# Antibody substitutions at the surface of an Amycolatopsis PASTA domain-containing protein

The target was a PASTA domain-containing protein from Amycolatopsis: MAKDNVSRKLNYGGSRQPVPKLVGLTAESALAASARAGVPVVAAGPGDDPRPLLAEHGTVVRQHPEAGHPLGLSNWVMVWTEQNGASEQEAPRVEGSE

The starting antibody Fv was: VH: EVQLVQSGAEVKKPGESLRISCKGSGYSITFSDTTWVRQMPGKGLEWMGRILPFNSEINYSPSFQGHVTISADKSISTAYLQWSSLKASDTAMYYCARLMDTEEGYKQYWGQGTLVTVSS VL: DIQMTQSPSSLSASVGDRVTITCRASQSVGSYLNWYQQKPGKAPKLLIYAASTLQSGVPSRFSGSGSGTDFTLTISSLQPEDFATYYCQQIYSIPSITFGQGTKVEIK

The two are predicted to dock like this:
């Protein structure tokens, strides 16, 4: 009675954590952030076809839904990635030259 | 092109089992939410439940929990709705739908419906 | 469970009329509210999502408004193809998504 496995937890699931901010993260970090938030993440394929997001996909440059919004009917957040050369955490590149 | 094709109409007797299907084409069902909706004759729409195969997430409406089973077979892009013992009150049209939240907005793809008639 | 109550259950109208259908939620659903049109023998068709955003390809005579618990679908000038049944749907709580009971719009 106090612990039934039914939808007494409706708003718990329906109030799932807001979509996390993934733009600016590497794909690896985005996977970790989405896991912590309990919000599935996918990579955008051609025509917005969802694909697995892989750690080597580079940096997230766009997401849908936007950070802070709830999930839509798709029940995942989609990200677009671009390759970048950053291999470790450093202060923004340079005060001088490269 | 995305399409959902449901199995054909069924005429059954109370107590019989039944599994109806919803085959998707034009995309992988693994990352797509598949939803089942019931419409009893002359009545409104009722959300029954959904499945998201990539993480094995299944949710049922409280009204249908324990009365039906929702499943999917990713290898043939097919979702299922299943009864172990039909009742006359299961007579209805059953729709499947696949939901896509895209940059251009929501897209919904609906099957043509499966009419299930349960009568003695 | 979030109950969705539509009003009216049915109405008769003439081509050119302004039609207003309301939907009330038993608790706030924010803007997570869709509107569907269904014609006999056909699957439902999404008209409006997020309470007020018109789905691509839907005529601009359809509009939605509201947030929280009170929502309205408006057809500014009813056309012959608009005779159908209309449903609201909350998607705030995924395990317990619910539809309103429907509003049938008939020709007068």
């Amino acid at each position: 009675m106090a612990k039934d496995n039914v939808s007494r937890k409706l708003n718990y699931g329906g109030s799932r954590q807001p979509v996390p901010k993934l733009v600016g993260l590497t794909a690896e970090s985005a996977l970790a952030a989405s896991a912590r938030a309990g919000v599935p993440v996918v990579a955008a394929g051609p025509g917005d076809d969802p694909r697995p997001l892989l750690a080597e996909h580079g940096t997230v440059v766009r997401q849908h839904p936007e950070a802070g919004h709830p999930l839509g009917l798709s029940n995942w957040v989609m990200v677009w990635t671009e390759q970048n050369g950053a291999s470790e955490q450093e202060a923004p590149r340079v005060e001088g030259s490269e | 092109e995305v399409q959902l094709v449901q199995s054909g109409a069924e005429v059954k007797k109370p107590g019989e089992s039944l599994r109806i299907s919803c085959k998707g084409s034009g995309y992988s069902i693994t990352f797509s939410d598949t939803t089942w909706v019931r419409q009893m004759p002359g009545k409104g729409l009722e959300w029954m439940g959904r499945i998201l195969p990539f993480n094995s997430e299944i949710n049922y409406s409280p009204s249908f929990q324990g009365h039906v089973t929702i499943s999917a077979d990713k290898s043939i892009s097919t979702a299922y709705l299943q009864w172990s013992s039909l009742k006359a009150s299961d007579t209805a049209m059953y729709y499947c739908a696949r939901l896509m939240d895209t940059e251009e907005g929501y897209k919904q793809y609906w099957g043509q419906g499966t009419l299930v008639t349960v009568s003695s | 469970d979030i109950q969705m109550t539509q009003s009216p259950s049915s109405l008769s109208a003439s081509v050119g009329d302004r039609v207003t259908i309301t939907c009330r939620a038993s608790q706030s659903v924010g803007s997570y509210l869709n509107w569907y049109q269904q014609k006999p023998g056909k699957a439902p068709k999404l008209l409006i999502y997020a309470a007020s955003t018109l789905q691509s390809g839907v005529p601009s005579r359809f509009s939605g408004s509201g947030s929280g618990t009170d929502f309205t679908l408006t057809i500014s000038s009813l056309q012959p193809e608009d005779f159908a049944t209309y449903y609201c749907q909350q998607i705030y709580s995924i395990p317990s998504i619910t539809f309103g009971q429907g509003t049938k719009v008939e020709i007068k």

All structures and effects described here were predicted by a model, and none was verified experimentally.

## The heavy-chain loops and CDR-L3

The first design changed E to D at position H:57 and E to Q at H:104 (H: and L: mark the binder's heavy and light chains, each numbered sequentially). Predicted binding was better than at the start. The antibody acquired a well-defined pose, which it had lacked. Neither H:D57 in CDR-H2 nor H:Q104 in CDR-H3 touched the target consistently, so contacts did not explain the gain. This design became the baseline.

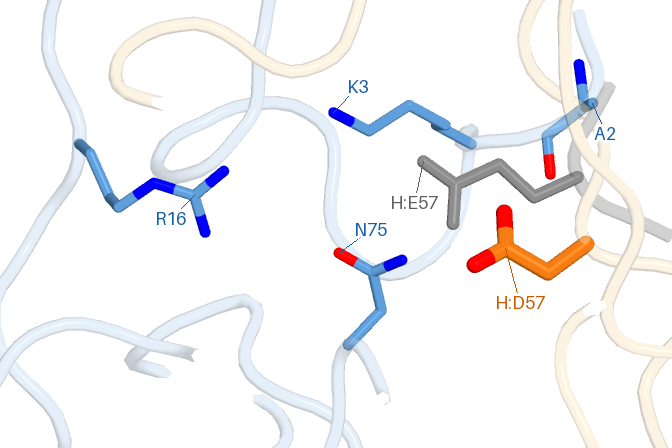
E to D at H:57 near target R16 and N75, with the old side chain gray, the new one orange and target residues blue. Only one of the repeated predictions is pictured each time, with dashes for its possible hydrogen bonds; the text goes by what most predictions agree on, which may be fewer bonds.

CDR-L3 was then altered by I to V at position L:91 and Y to N at L:92, and the modelled grip loosened. L:I91 had rested against target L73, and L:Y92 against target G14 and R16. The variant could not be placed reliably, perhaps because the smaller side chains gave up that packing.

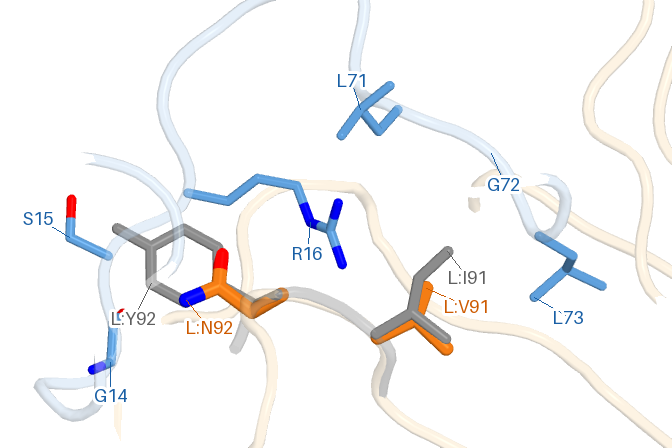
I to V at L:91 and Y to N at L:92, laid onto the baseline pose beside target G14, R16 and L73.

## Around target L73, S74 and N75

The predicted effect of D to R at position H:33, Y to E at H:106 and P to F at L:95 was neutral. In CDR-H1, H:D33 had hydrogen-bonded to target N75; in a shifted pose, arginine reached the backbone of target S74 and N75. H:E106 only grazed target L73, where tyrosine had packed, while L:F95 kept proline's contact with target Y12. H:D101 gained hydrogen bonds to target S74, but H:F31 lost its backbone bond to target W76. Gains and losses apparently cancelled, and the baseline stayed.

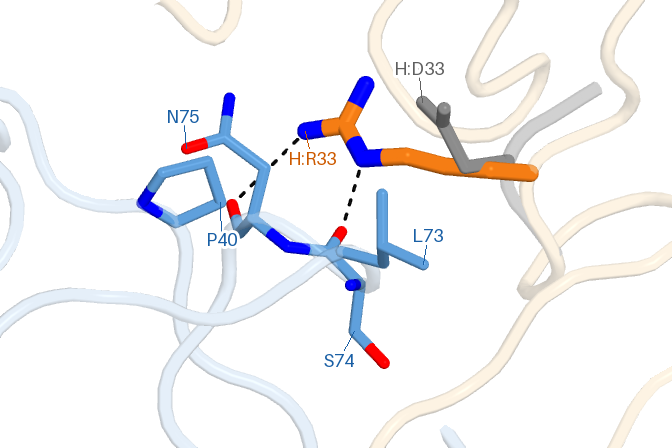
D to R at H:33, with target L73, S74 and N75.

After D to L at position H:33 and L to W at H:99, computed binding was worse than the baseline's, and the pose became uncertain. Leucine's side chain could not replace aspartate's hydrogen bond to target N75. Tryptophan may also have been too bulky where H:L99, in CDR-H3, had lain against target L73.

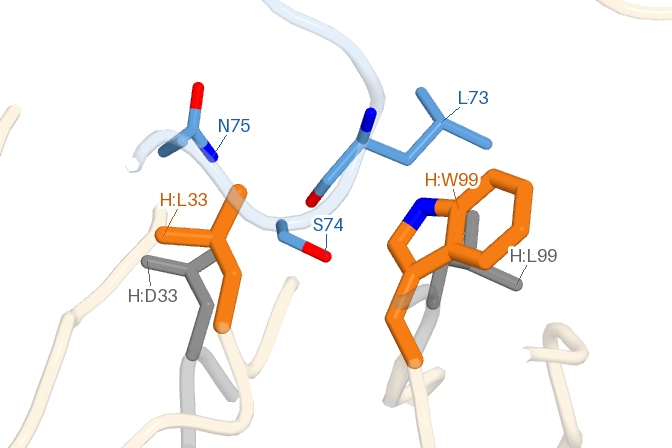
D to L at H:33 and L to W at H:99, laid onto the baseline pose by target L73, S74 and N75.

The binder next received D to E at position H:33, I to L at L:94 and P to L at L:95, which weakened its predicted hold. No dependable pose emerged. L:I94 had made only glancing contacts, but the longer glutamate might have disturbed the bond to target N75, and removing the proline beside target Y12 might have relaxed CDR-L3.

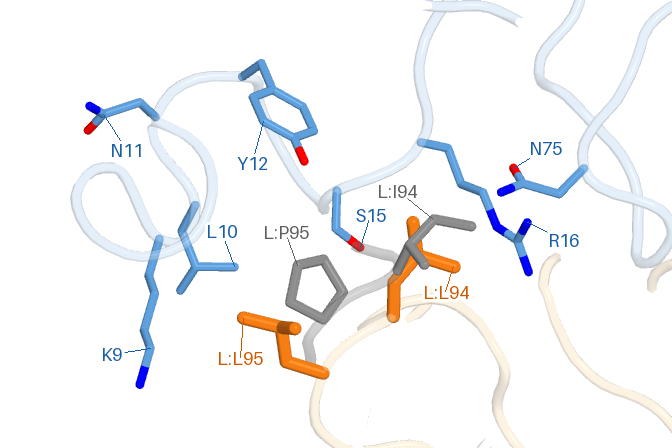
I to L at L:94 and P to L at L:95, near target Y12, R16 and N75.

## CDR-H2 and the surrounding loops

Changing D to F at position H:57 and T to Y at H:102 reduced expected binding. H:D57 had had no regular partner, while the backbone of H:T102 had hydrogen-bonded to target H64. The aromatic rings may have been hard to accommodate, but without a settled pose the cause remained open.

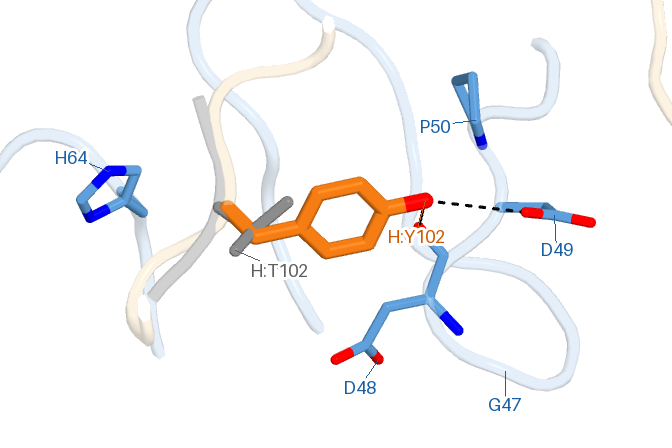
T to Y at H:102, with target D48, D49 and H64.

With I to L at position H:58 and Y to R at L:32, predicted binding was on par with the baseline. In CDR-L1, L:Y32 had packed against target R16 and P70; arginine kept the latter contact and hydrogen-bonded to the backbone of target P70 and L71. The pose moved, bringing H:L58 onto target L10 and H:R50 onto target N75. These new contacts brought no net benefit, and neither substitution was kept.

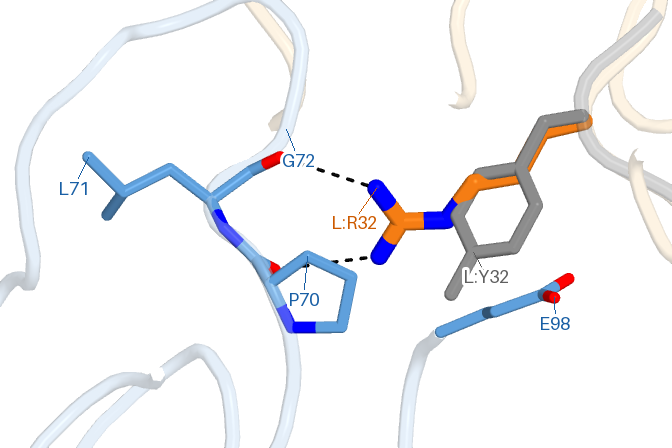
Y to R at L:32, with the old binder laid onto the new pose near target P70 and L71.

CDR-H2 was altered by F to S at position H:54 and I to L at H:58, leaving the modelled grip as it was. Neither position engaged the target steadily before or after, which fitted that result. The baseline was retained.

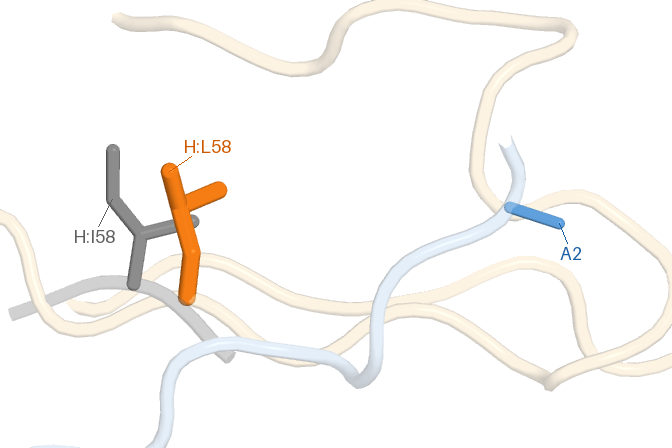
I to L at H:58, with target A2.

## CDR-H1 and the light-chain flank

The computed effect of F to V at position H:31 and S to R at H:56 was a reduction in binding. H:F31 had lain across target P50, R51 and P52, whereas H:S56 had had no lasting contact. The pose became undefined, plausibly because valine could not cover the proline-rich surface as an aromatic ring did.

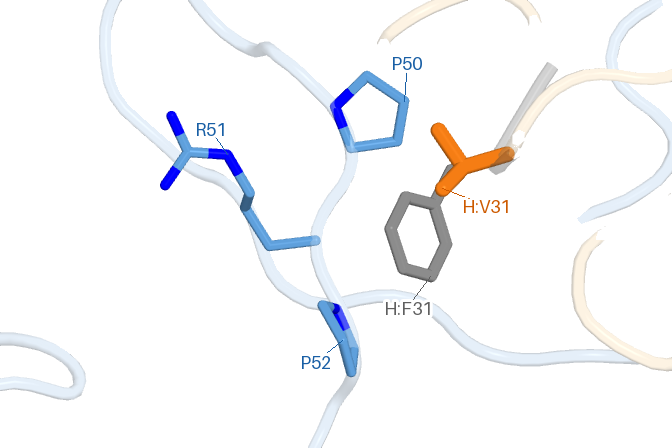
F to V at H:31, laid onto the baseline pose against target P50, R51 and P52.

After D to N at position H:33 and S to D at L:31, predicted binding surpassed the baseline's. In a shifted pose, H:N33 kept the hydrogen bond to target N75 and added bonds to the backbone of target L73 and S74. An amide can donate hydrogen bonds as well as accept them, which probably suited this loop. Meanwhile L:D31 formed a salt bridge with target R8, where serine had had no stable partner. Either could have helped, and both entered the baseline.

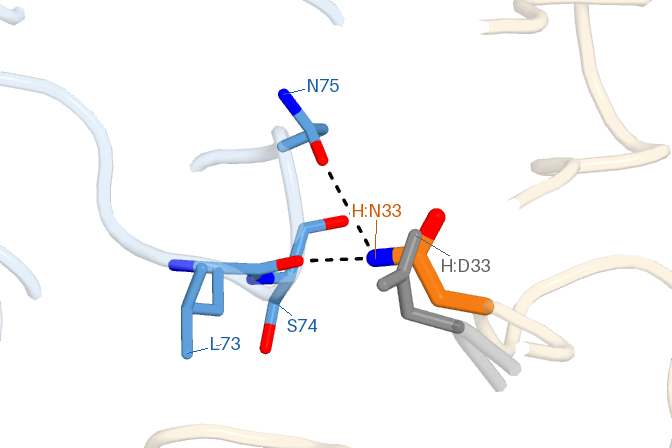
D to N at H:33, beside target L73, S74 and N75.

The next design took I to T at position H:58, Y to L at H:106 and A to W at L:50, and its modelled grip tightened. In CDR-L2, alanine had scarcely reached target R8, but tryptophan packed against it, a pairing that generally suits arginine's flat, charged end. This seemed the likeliest contribution, since H:T58 remained unengaged and H:L106 touched target L73 less than tyrosine had. All three were carried forward.

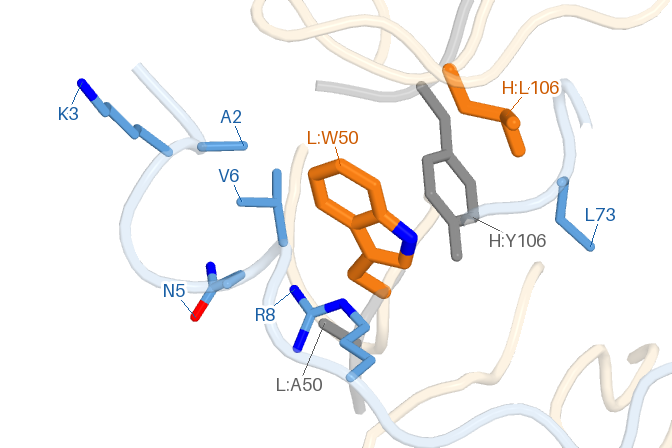
A to W at L:50 and Y to L at H:106, with target R8 and L73.

Substituting F to L at position H:31 and N to S at H:59 caused a large drop in predicted binding. H:N59 had made no persistent contact, but H:F31 had covered target V42 as well as P50, R51 and P52. As with valine, no reliable pose remained, suggesting that hydrophobicity alone could not replace the ring.

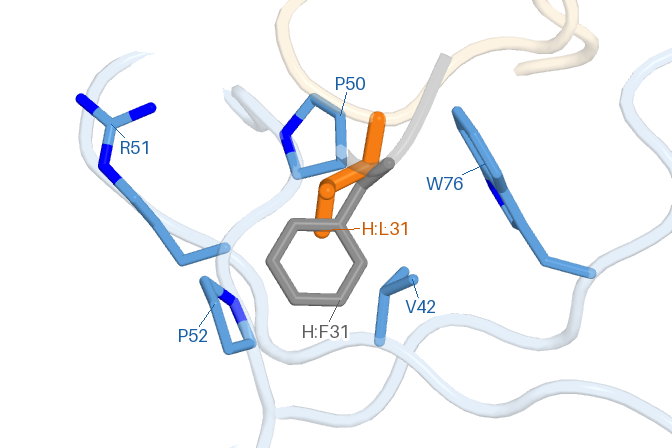
F to L at H:31, with target V42, P50, R51, P52 and W76.

## CDR-H3 and its neighbours

Following Y to K at position H:27 and M to H at H:100, computed binding was far worse than the baseline's. H:Y27 had only brushed target D49, while H:M100 had nestled against target P50 and W76. The variant had no clear placement, possibly because the rigid, more polar histidine fitted that nonpolar patch poorly.

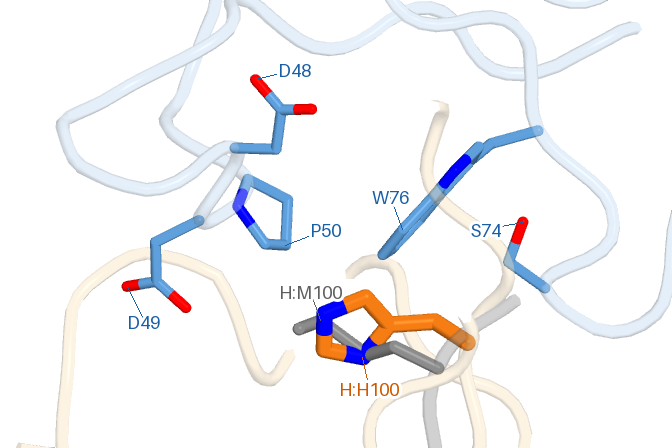
M to H at H:100, near target P50 and W76.

CDR-H3 was altered by L to I at position H:99 and M to L at H:100, strengthening the predicted hold. H:L100 kept the packing against target P50 and W76, while H:I99 touched target L73 more lightly than leucine had. The gains appeared elsewhere: H:R50 hydrogen-bonded to target N75, and H:T102 met target D48. The pair may have subtly reseated the loop, and this design became the baseline.

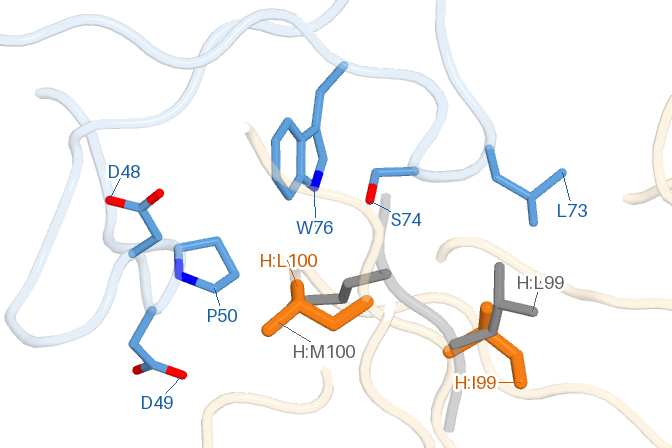
L to I at H:99 and M to L at H:100, with target P50, L73 and W76.

The effect of I to T at position H:99 and L to M at H:100 was a large reduction in modelled binding. H:T99 packed against target L73, but H:M100 kept only target P50, losing W76. The pose shifted and, despite some new packing, L:D31 and L:Y32 lost their polar bonds to target R8, and H:T102 left target D48. Since methionine had served in earlier baselines, the smaller, polar threonine was the stronger suspect.

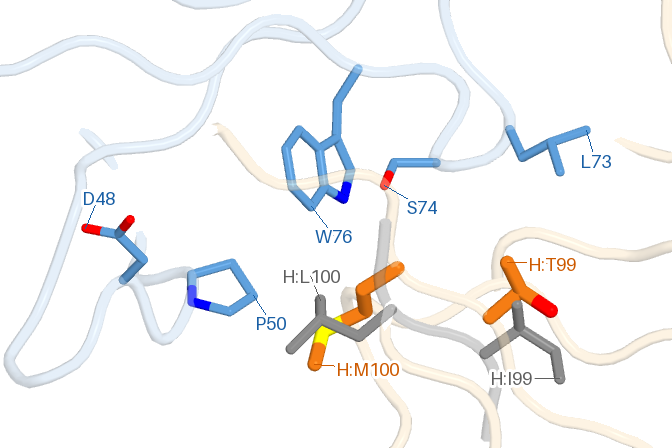
I to T at H:99 and L to M at H:100, with target D48, P50, L73 and W76.

## CDR-H2 and CDR-L3

With L to W at position H:52 and I to K at L:91, expected binding fell far below the baseline's, and no trustworthy pose was found. H:L52 had fitted against target N75 and W76, where tryptophan may have been too large. L:I91 had contacted target L73, a nonpolar partner unlikely to welcome lysine's charge.

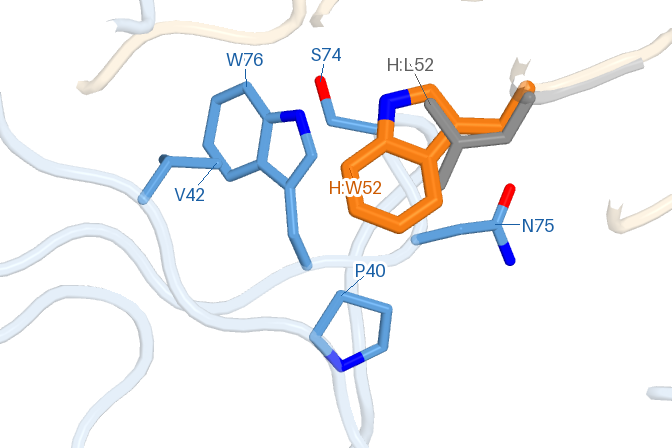
L to W at H:52, laid onto the baseline pose beside target N75 and W76.

CDR-L3 received I to T at position L:94 and P to E at L:95, and the predicted grip tightened. L:T94 kept isoleucine's contact with target L73 and added target Y12. L:P95 had by then had no steady partner, whereas glutamate formed a salt bridge with target R16, perhaps offsetting that arginine's new proximity to H:R50. H:D101 also gained packing with target Y12, and H:E103 a hydrogen bond to target S7, although H:L100 left target W76 and L:Y32 lost its bond to the backbone of target R8. Both substitutions were kept.

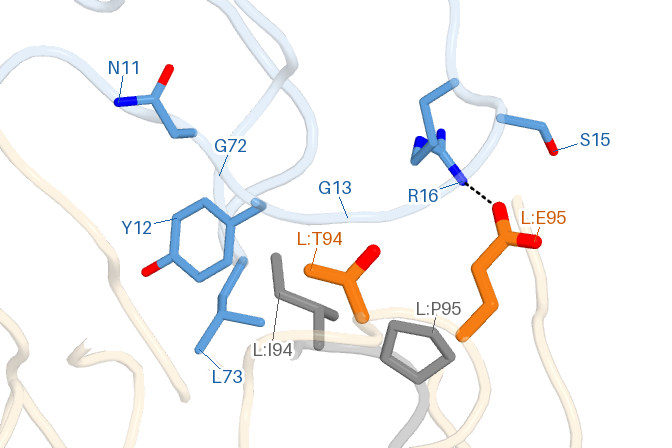
I to T at L:94 and P to E at L:95, with target Y12, R16 and L73.

## The whole interface

That design was the best overall, with a confidently modelled interface and far better predicted binding than the start: VH: EVQLVQSGAEVKKPGESLRISCKGSGYSITFSNTTWVRQMPGKGLEWMGRILPFNSDTNYSPSFQGHVTISADKSISTAYLQWSSLKASDTAMYYCARILDTEQGLKQYWGQGTLVTVSS VL: DIQMTQSPSSLSASVGDRVTITCRASQSVGDYLNWYQQKPGKAPKLLIYWASTLQSGVPSRFSGSGSGTDFTLTISSLQPEDFATYYCQQIYSTESITFGQGTKVEIK

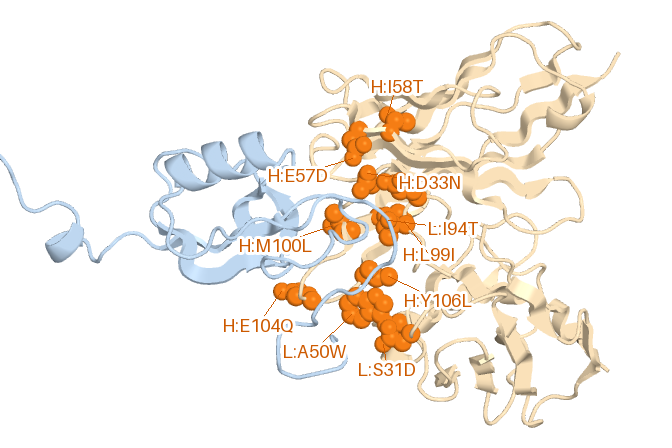
The final complex, with the target pale blue, the binder pale orange and side chains that differ from the start as orange spheres.

The predictions favored an aromatic ring at H:31 over target V42 and P50 to P52, and an amide at H:33 for hydrogen bonding along target L73 to N75, supported by H:D101. They favored medium-sized aliphatic side chains at H:99 and L:91 against target L73, at H:100 against target P50, and at H:52 against target N75 and W76. Target Y12 was surrounded by binder side chains, including L:Y32, L:Y92 and L:T94.

Around this core, the preferred design complemented the target's charges. L:D31 and the ring of L:W50 met target R8, L:E95 and H:D57 paired with target R16, H:E103 with target R62, and H:R98 with target D49.

The predictions disfavored designs that removed the H:31 ring, put leucine or glutamate at H:33, placed tryptophan at H:52 or H:99, or introduced polar or charged side chains at H:99, H:100 or L:91. Because substitutions always came in groups, these preferences for individual positions remained inferences.